The starting design is a 66-residue minibinder that lays two helices against its target, a MobA-like NTP transferase domain-containing protein from Asticcacaulis. All structures and binding effects here are computed, not measured.

Target sequence: MSLAGIVLCGGKSRRMGVDKAGLIFNGQTWLEVAANTLTAAGAAHILYSGRPDLPGGLGDPVADSGPAGGVLAALMQVGVDVEQVLCVPVDMPELSPDTLRLLAAHKGVGAYFEGEPLPFALRLSPAVLTAARQCVTTAARAPSLRALLRQVGCVEIPVPPGLNLRNLNTPQDVAALKPRA

Starting design: SERKIIKLLRRVEEHIEDLKIDLAIAKDGGNKEFARLYRKQIKRYKRARKEVKRALREYRAMVRAA

The binder's first helix runs from target V80 past P126 to R133, which forms a salt bridge with binder D22. On the second helix, F34, L37 and Y38 cover a largely nonpolar target patch including V62, M76 and V136, while binder R44 hydrogen bonds to the target backbone at M76, Q77 and V78.

The D18N variant is predicted to bind better and becomes the running best. On the first helix, N18 retains the aspartate's hydrogen bond to target T130 and adds one to the backbone of target P126. An amide can donate to a backbone carbonyl where a carboxylate cannot, although removing the negative charge may also matter.

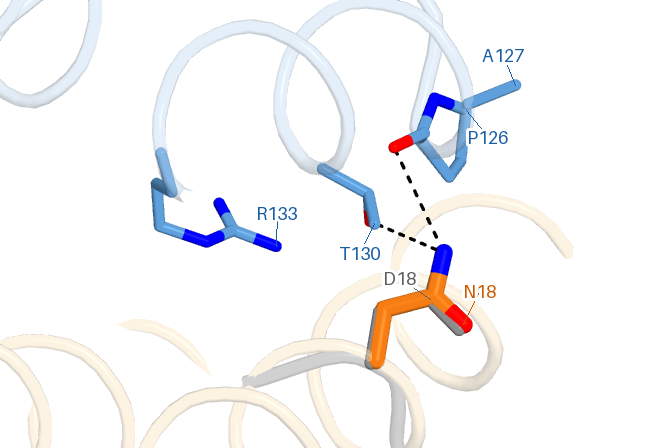
D18N near target P126, T130 and R133, with the old side chain gray, the new one orange and target residues blue. Here and below, any dashes link polar atoms that lie close in one sampled model; some don't hold up in repeat predictions, and the text doesn't count them.

In our computational screen, D22P/E33D is predicted to weaken binding greatly. Binder D22 normally engages target R133 and Q134, and binder E33 rests against target V62. The variant cannot be placed reliably. Proline removes the salt-bridging group and probably distorts the first helix, but its effect is not separated from that of E33D.

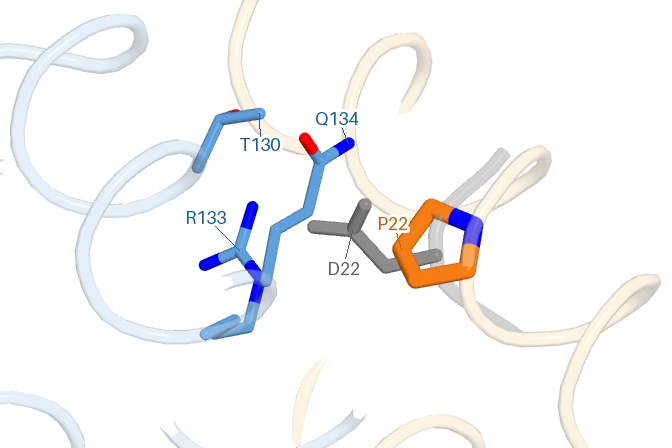
D22P laid onto the earlier design's pose, beside target T130, R133 and Q134.

In silico, E33G should leave affinity about the same, and it is not kept. Glycine gives up most of this second-helix position's contact with target V62, suggesting that the glutamate contributes little.

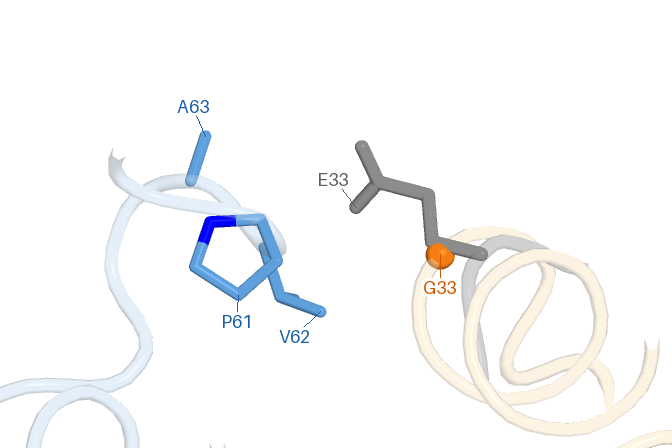
E33G beside target P61, V62 and A63.

Versus the running best, K40E is predicted to bind about equally well and is not adopted. Neither side chain at this second-helix position makes lasting contact with the target, which probably explains why charge reversal is tolerated.

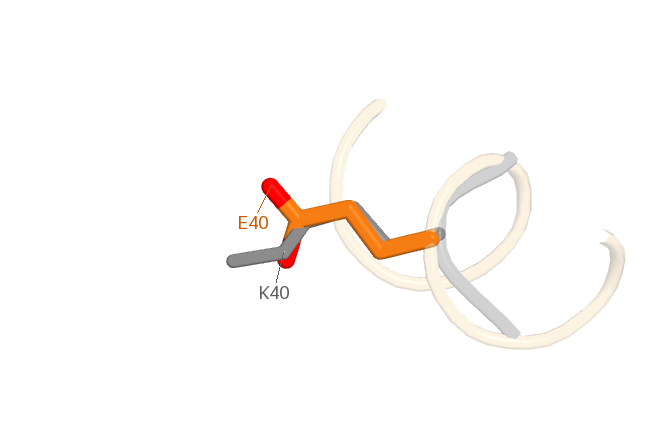
K40E, with no target residue close enough to draw.

The predicted effect of Q41Y on binding is unfavorable. In the running best, second-helix Q41 hydrogen bonds to the backbone of target M76. Tyrosine touches M76 without that bond, and binder L37 and Y38 lose contact with it while binder L19 and Y45 gain it. The bond from binder N18 to target P126 also disappears. The new packing apparently does not repay these losses.

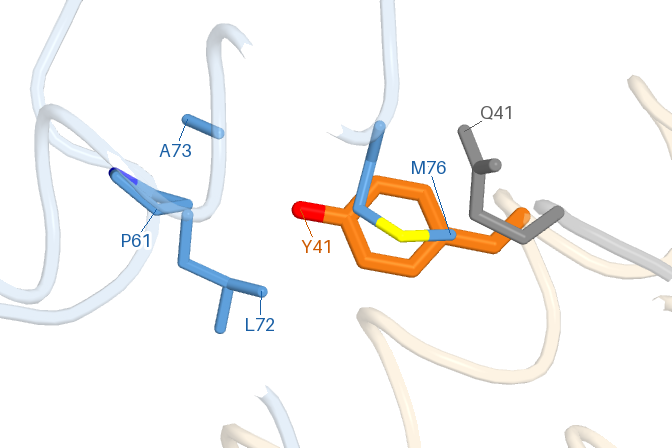
Q41Y near target P61, L72 and M76.

The modeled complex suggests that R11W/L19N loosens binding greatly. Both mutations lie on the first helix. Tryptophan trades arginine's hydrogen bonds to the backbone of target V82 and L124 for packing along L124 to P126. Binder N19 only grazes target R133, where leucine sat snugly, and binder D22 loses its packing there and its bond to target Q134. Either mutation could be responsible.

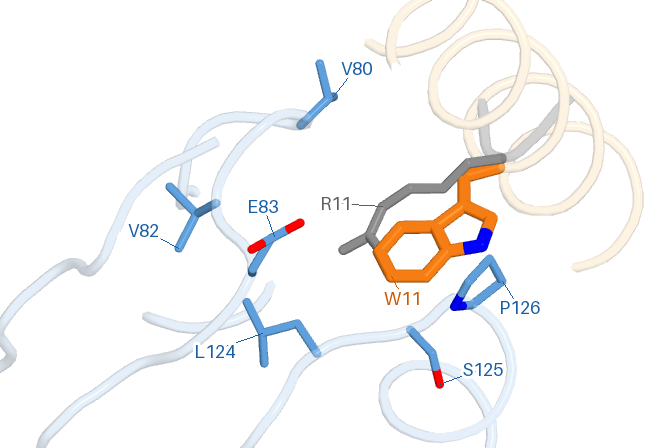
R11W among target V82, L124, S125 and P126.

The E14D/N18D variant is dropped, with much weaker predicted binding. On the first helix, D14 touches target P126 as glutamate does, while D18 keeps its bond to target T130 but loses the one to P126. Reversing D18N likely accounts for part of the decline, and the shorter acid at position 14 may add to it.

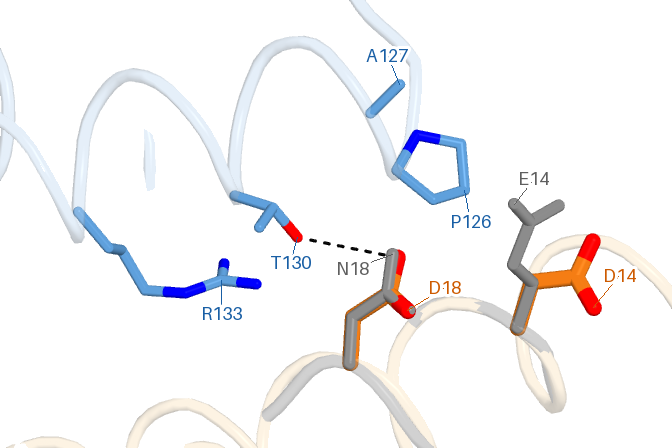
E14D/N18D near target P126, A127 and T130.

Our screen predicts that R11M/N31D weakens binding sharply, and it yields no dependable bound structure. Methionine cannot reproduce the hydrogen bonds from binder R11 to target V82 and L124. Aspartate adds negative charge to the binder's loop, where N31 lightly contacts target T137. Their separate costs are unresolved.

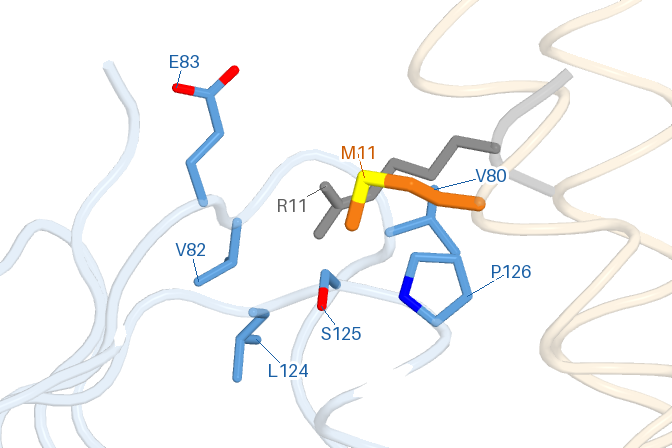
R11M near target V82, L124 and P126.

By calculation, I25E/Q41I should lower affinity. First-helix position 25 only skims target Q134 before and after. Binder I41 contacts target M76 and Q77 but lacks glutamine's backbone bond; binder R44 also loses its bond to M76, although binder Y45 gains one. As with Q41Y, binder N18 lets go of target P126. Together, the two variants suggest that packing alone does not replace Q41.

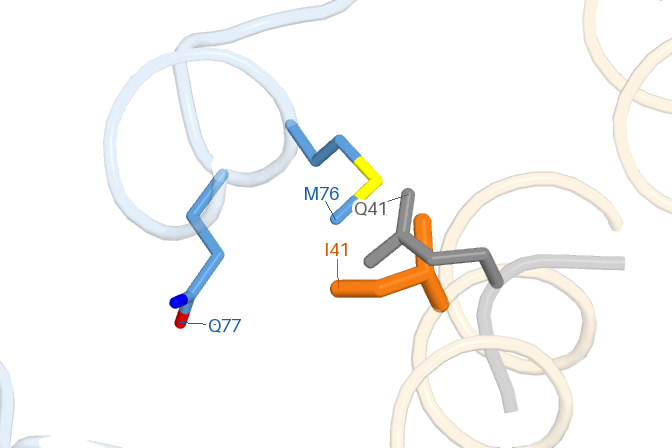
Q41I beside target M76 and Q77.

Compared with the running best, H15Y/N18R is expected to bind about as well, and it is not retained. On the first helix, Y15 adds target V80 and S125 to histidine's contacts with P126 and L129. Binder R18 exchanges asparagine's hydrogen bonds for packing against target P126 and A127. Broader contact may offset the lost bonds.

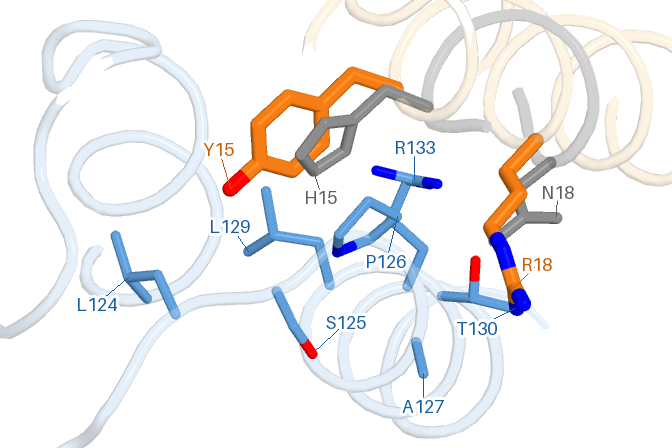
H15Y/N18R near target S125, P126, A127 and L129.

The computed effect of H15N/F34Y on binding is favorable, and both mutations join D18N in the running best. Binder N15 still touches target P126 but no longer reaches L129. On the second helix, Y34 preserves aromatic contact with target V62 and V136 but not T137. These reduced contacts do not explain the gain, and neither mutation can be credited alone.

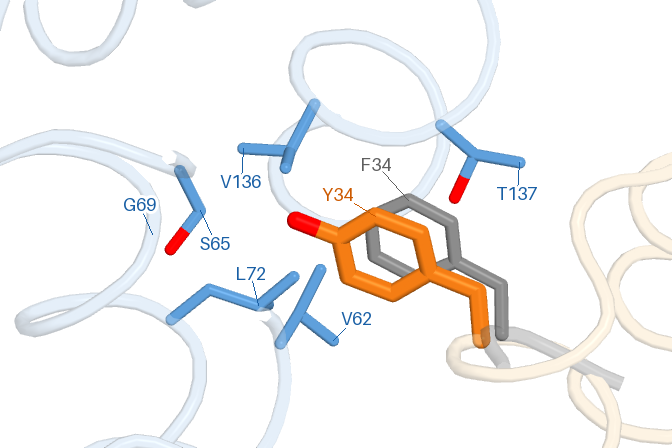
F34Y among target V62, V136 and T137.

Modeling suggests that N18F/Y34N loosens binding substantially. Binder F18 lies against target P126 and T130 but cannot keep asparagine's hydrogen bond to T130. Binder N34 gains a bond to the backbone of target T137 while abandoning V62 and V136. A nonpolar ring at a polar site and a small amide at a nonpolar one are both plausible liabilities.

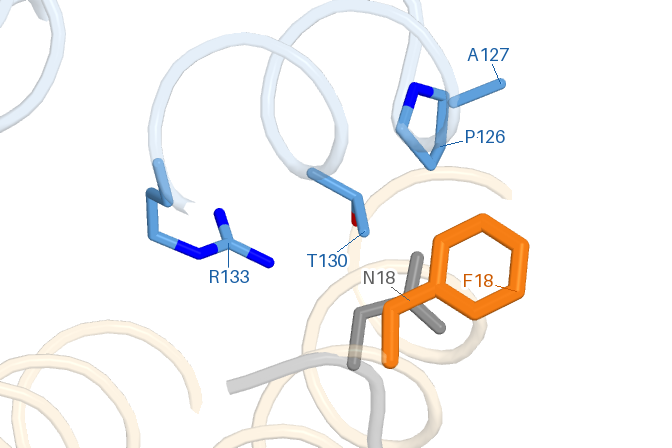
N18F beside target P126, T130 and R133.

The L37F/R44P variant is predicted to bind far worse and is discarded. On the second helix, L37 normally contacts target P61 and M76, and binder R44 bonds to the target backbone from M76 to V78. The variant's placement is uncertain. Proline cannot make those bonds and may break the helix, while phenylalanine could crowd its site.

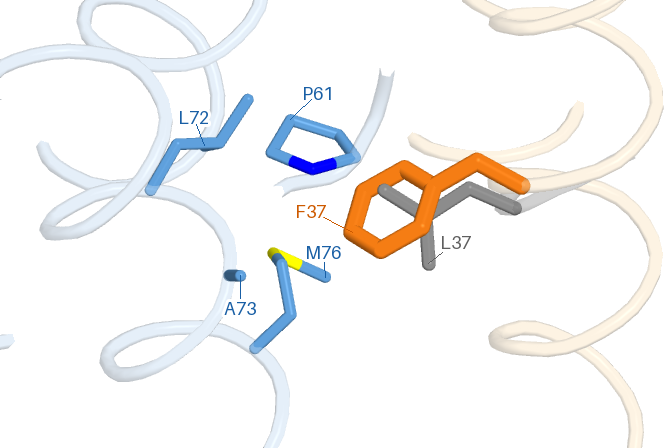
L37F near target P61, L72 and M76.

In the screen, A26Y is predicted to weaken binding severely. This first-helix alanine just brushes target T137, and with tyrosine no trustworthy complex emerges. Because the mutation is made alone, the loss traces to this position, which probably lacks room for a large ring.

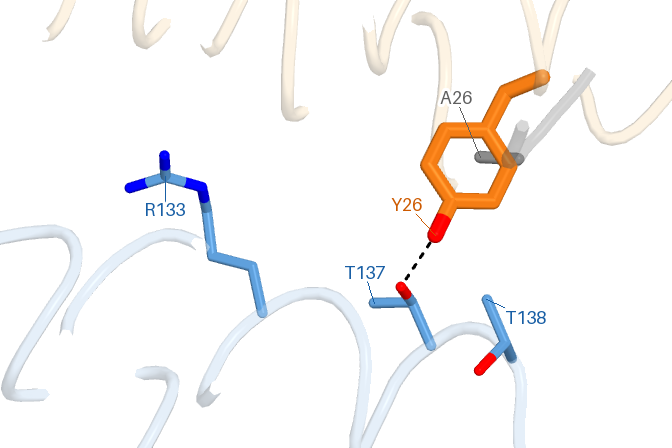
A26Y near target R133, T137 and T138.

In silico, E14K/N31K should raise affinity, and both mutations are carried forward. Binder K14 touches target P126 as glutamate does. In the binder's loop, K31 keeps the hydrogen bond to the backbone of target T137 and also reaches that of A139. Lysine's length and amino group may suit carbonyls at the end of this target helix, though the charge reversal at position 14 could also contribute.

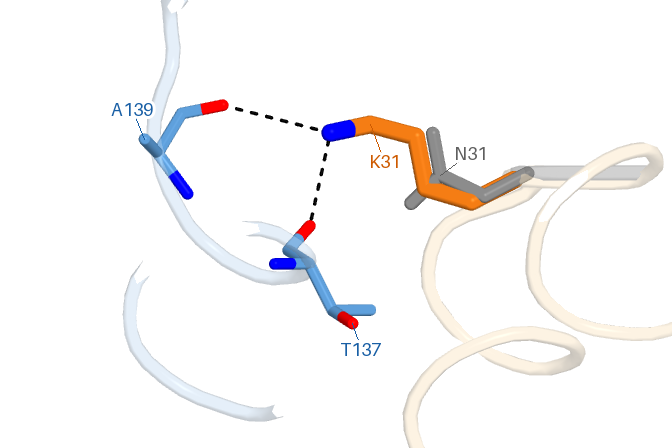
N31K beside target T137 and A139.

The modeled complex suggests that R11A leaves binding essentially unchanged, so R11 stays. Alanine loses the backbone bonds to target V82 and L124 and most contact with P126, while binder D22 replaces N18 as the partner of target T130. Arginine thus appears dispensable here. The earlier losses with R11W/L19N and R11M/N31D may instead reflect the partner mutations, or bulky nonpolar groups at position 11.

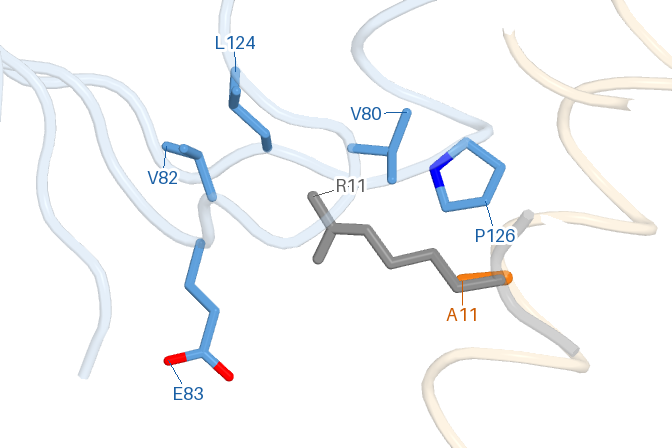
R11A near target V82, L124 and P126.

The best design overall is E14K/H15N/D18N/N31K/F34Y. It is predicted to bind far better than the starting design, with a confidently modeled interface.

Final design: SERKIIKLLRRVEKNIENLKIDLAIAKDGGKKEYARLYRKQIKRYKRARKEVKRALREYRAMVRAA

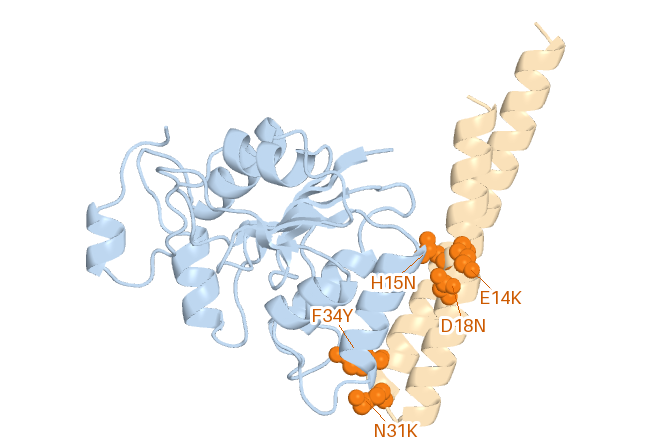
The final complex, with the target pale blue, the binder pale orange and side chains that differ from the start as orange spheres.

For this target, the predictions favor hydrogen-bond donors facing its exposed backbone: binder N18 at target P126, binder Q41 and R44 around target M76, and binder K31 at target T137 and A139. Single mutations support N18 and Q41, whereas K14, N15, K31, Y34 and R44 are tested only in pairs. Paired results are also consistent with keeping an aromatic residue at binder position 34 against target V62 and V136, and a leucine at 19 and an acid at 22 against target R133. Binder positions 11, 33 and 40 tolerate alanine, glycine and glutamate, respectively. The predictions disfavor a large ring at 26, aspartate at 18 and loss of the amide at 41, and, less certainly, proline within either helix.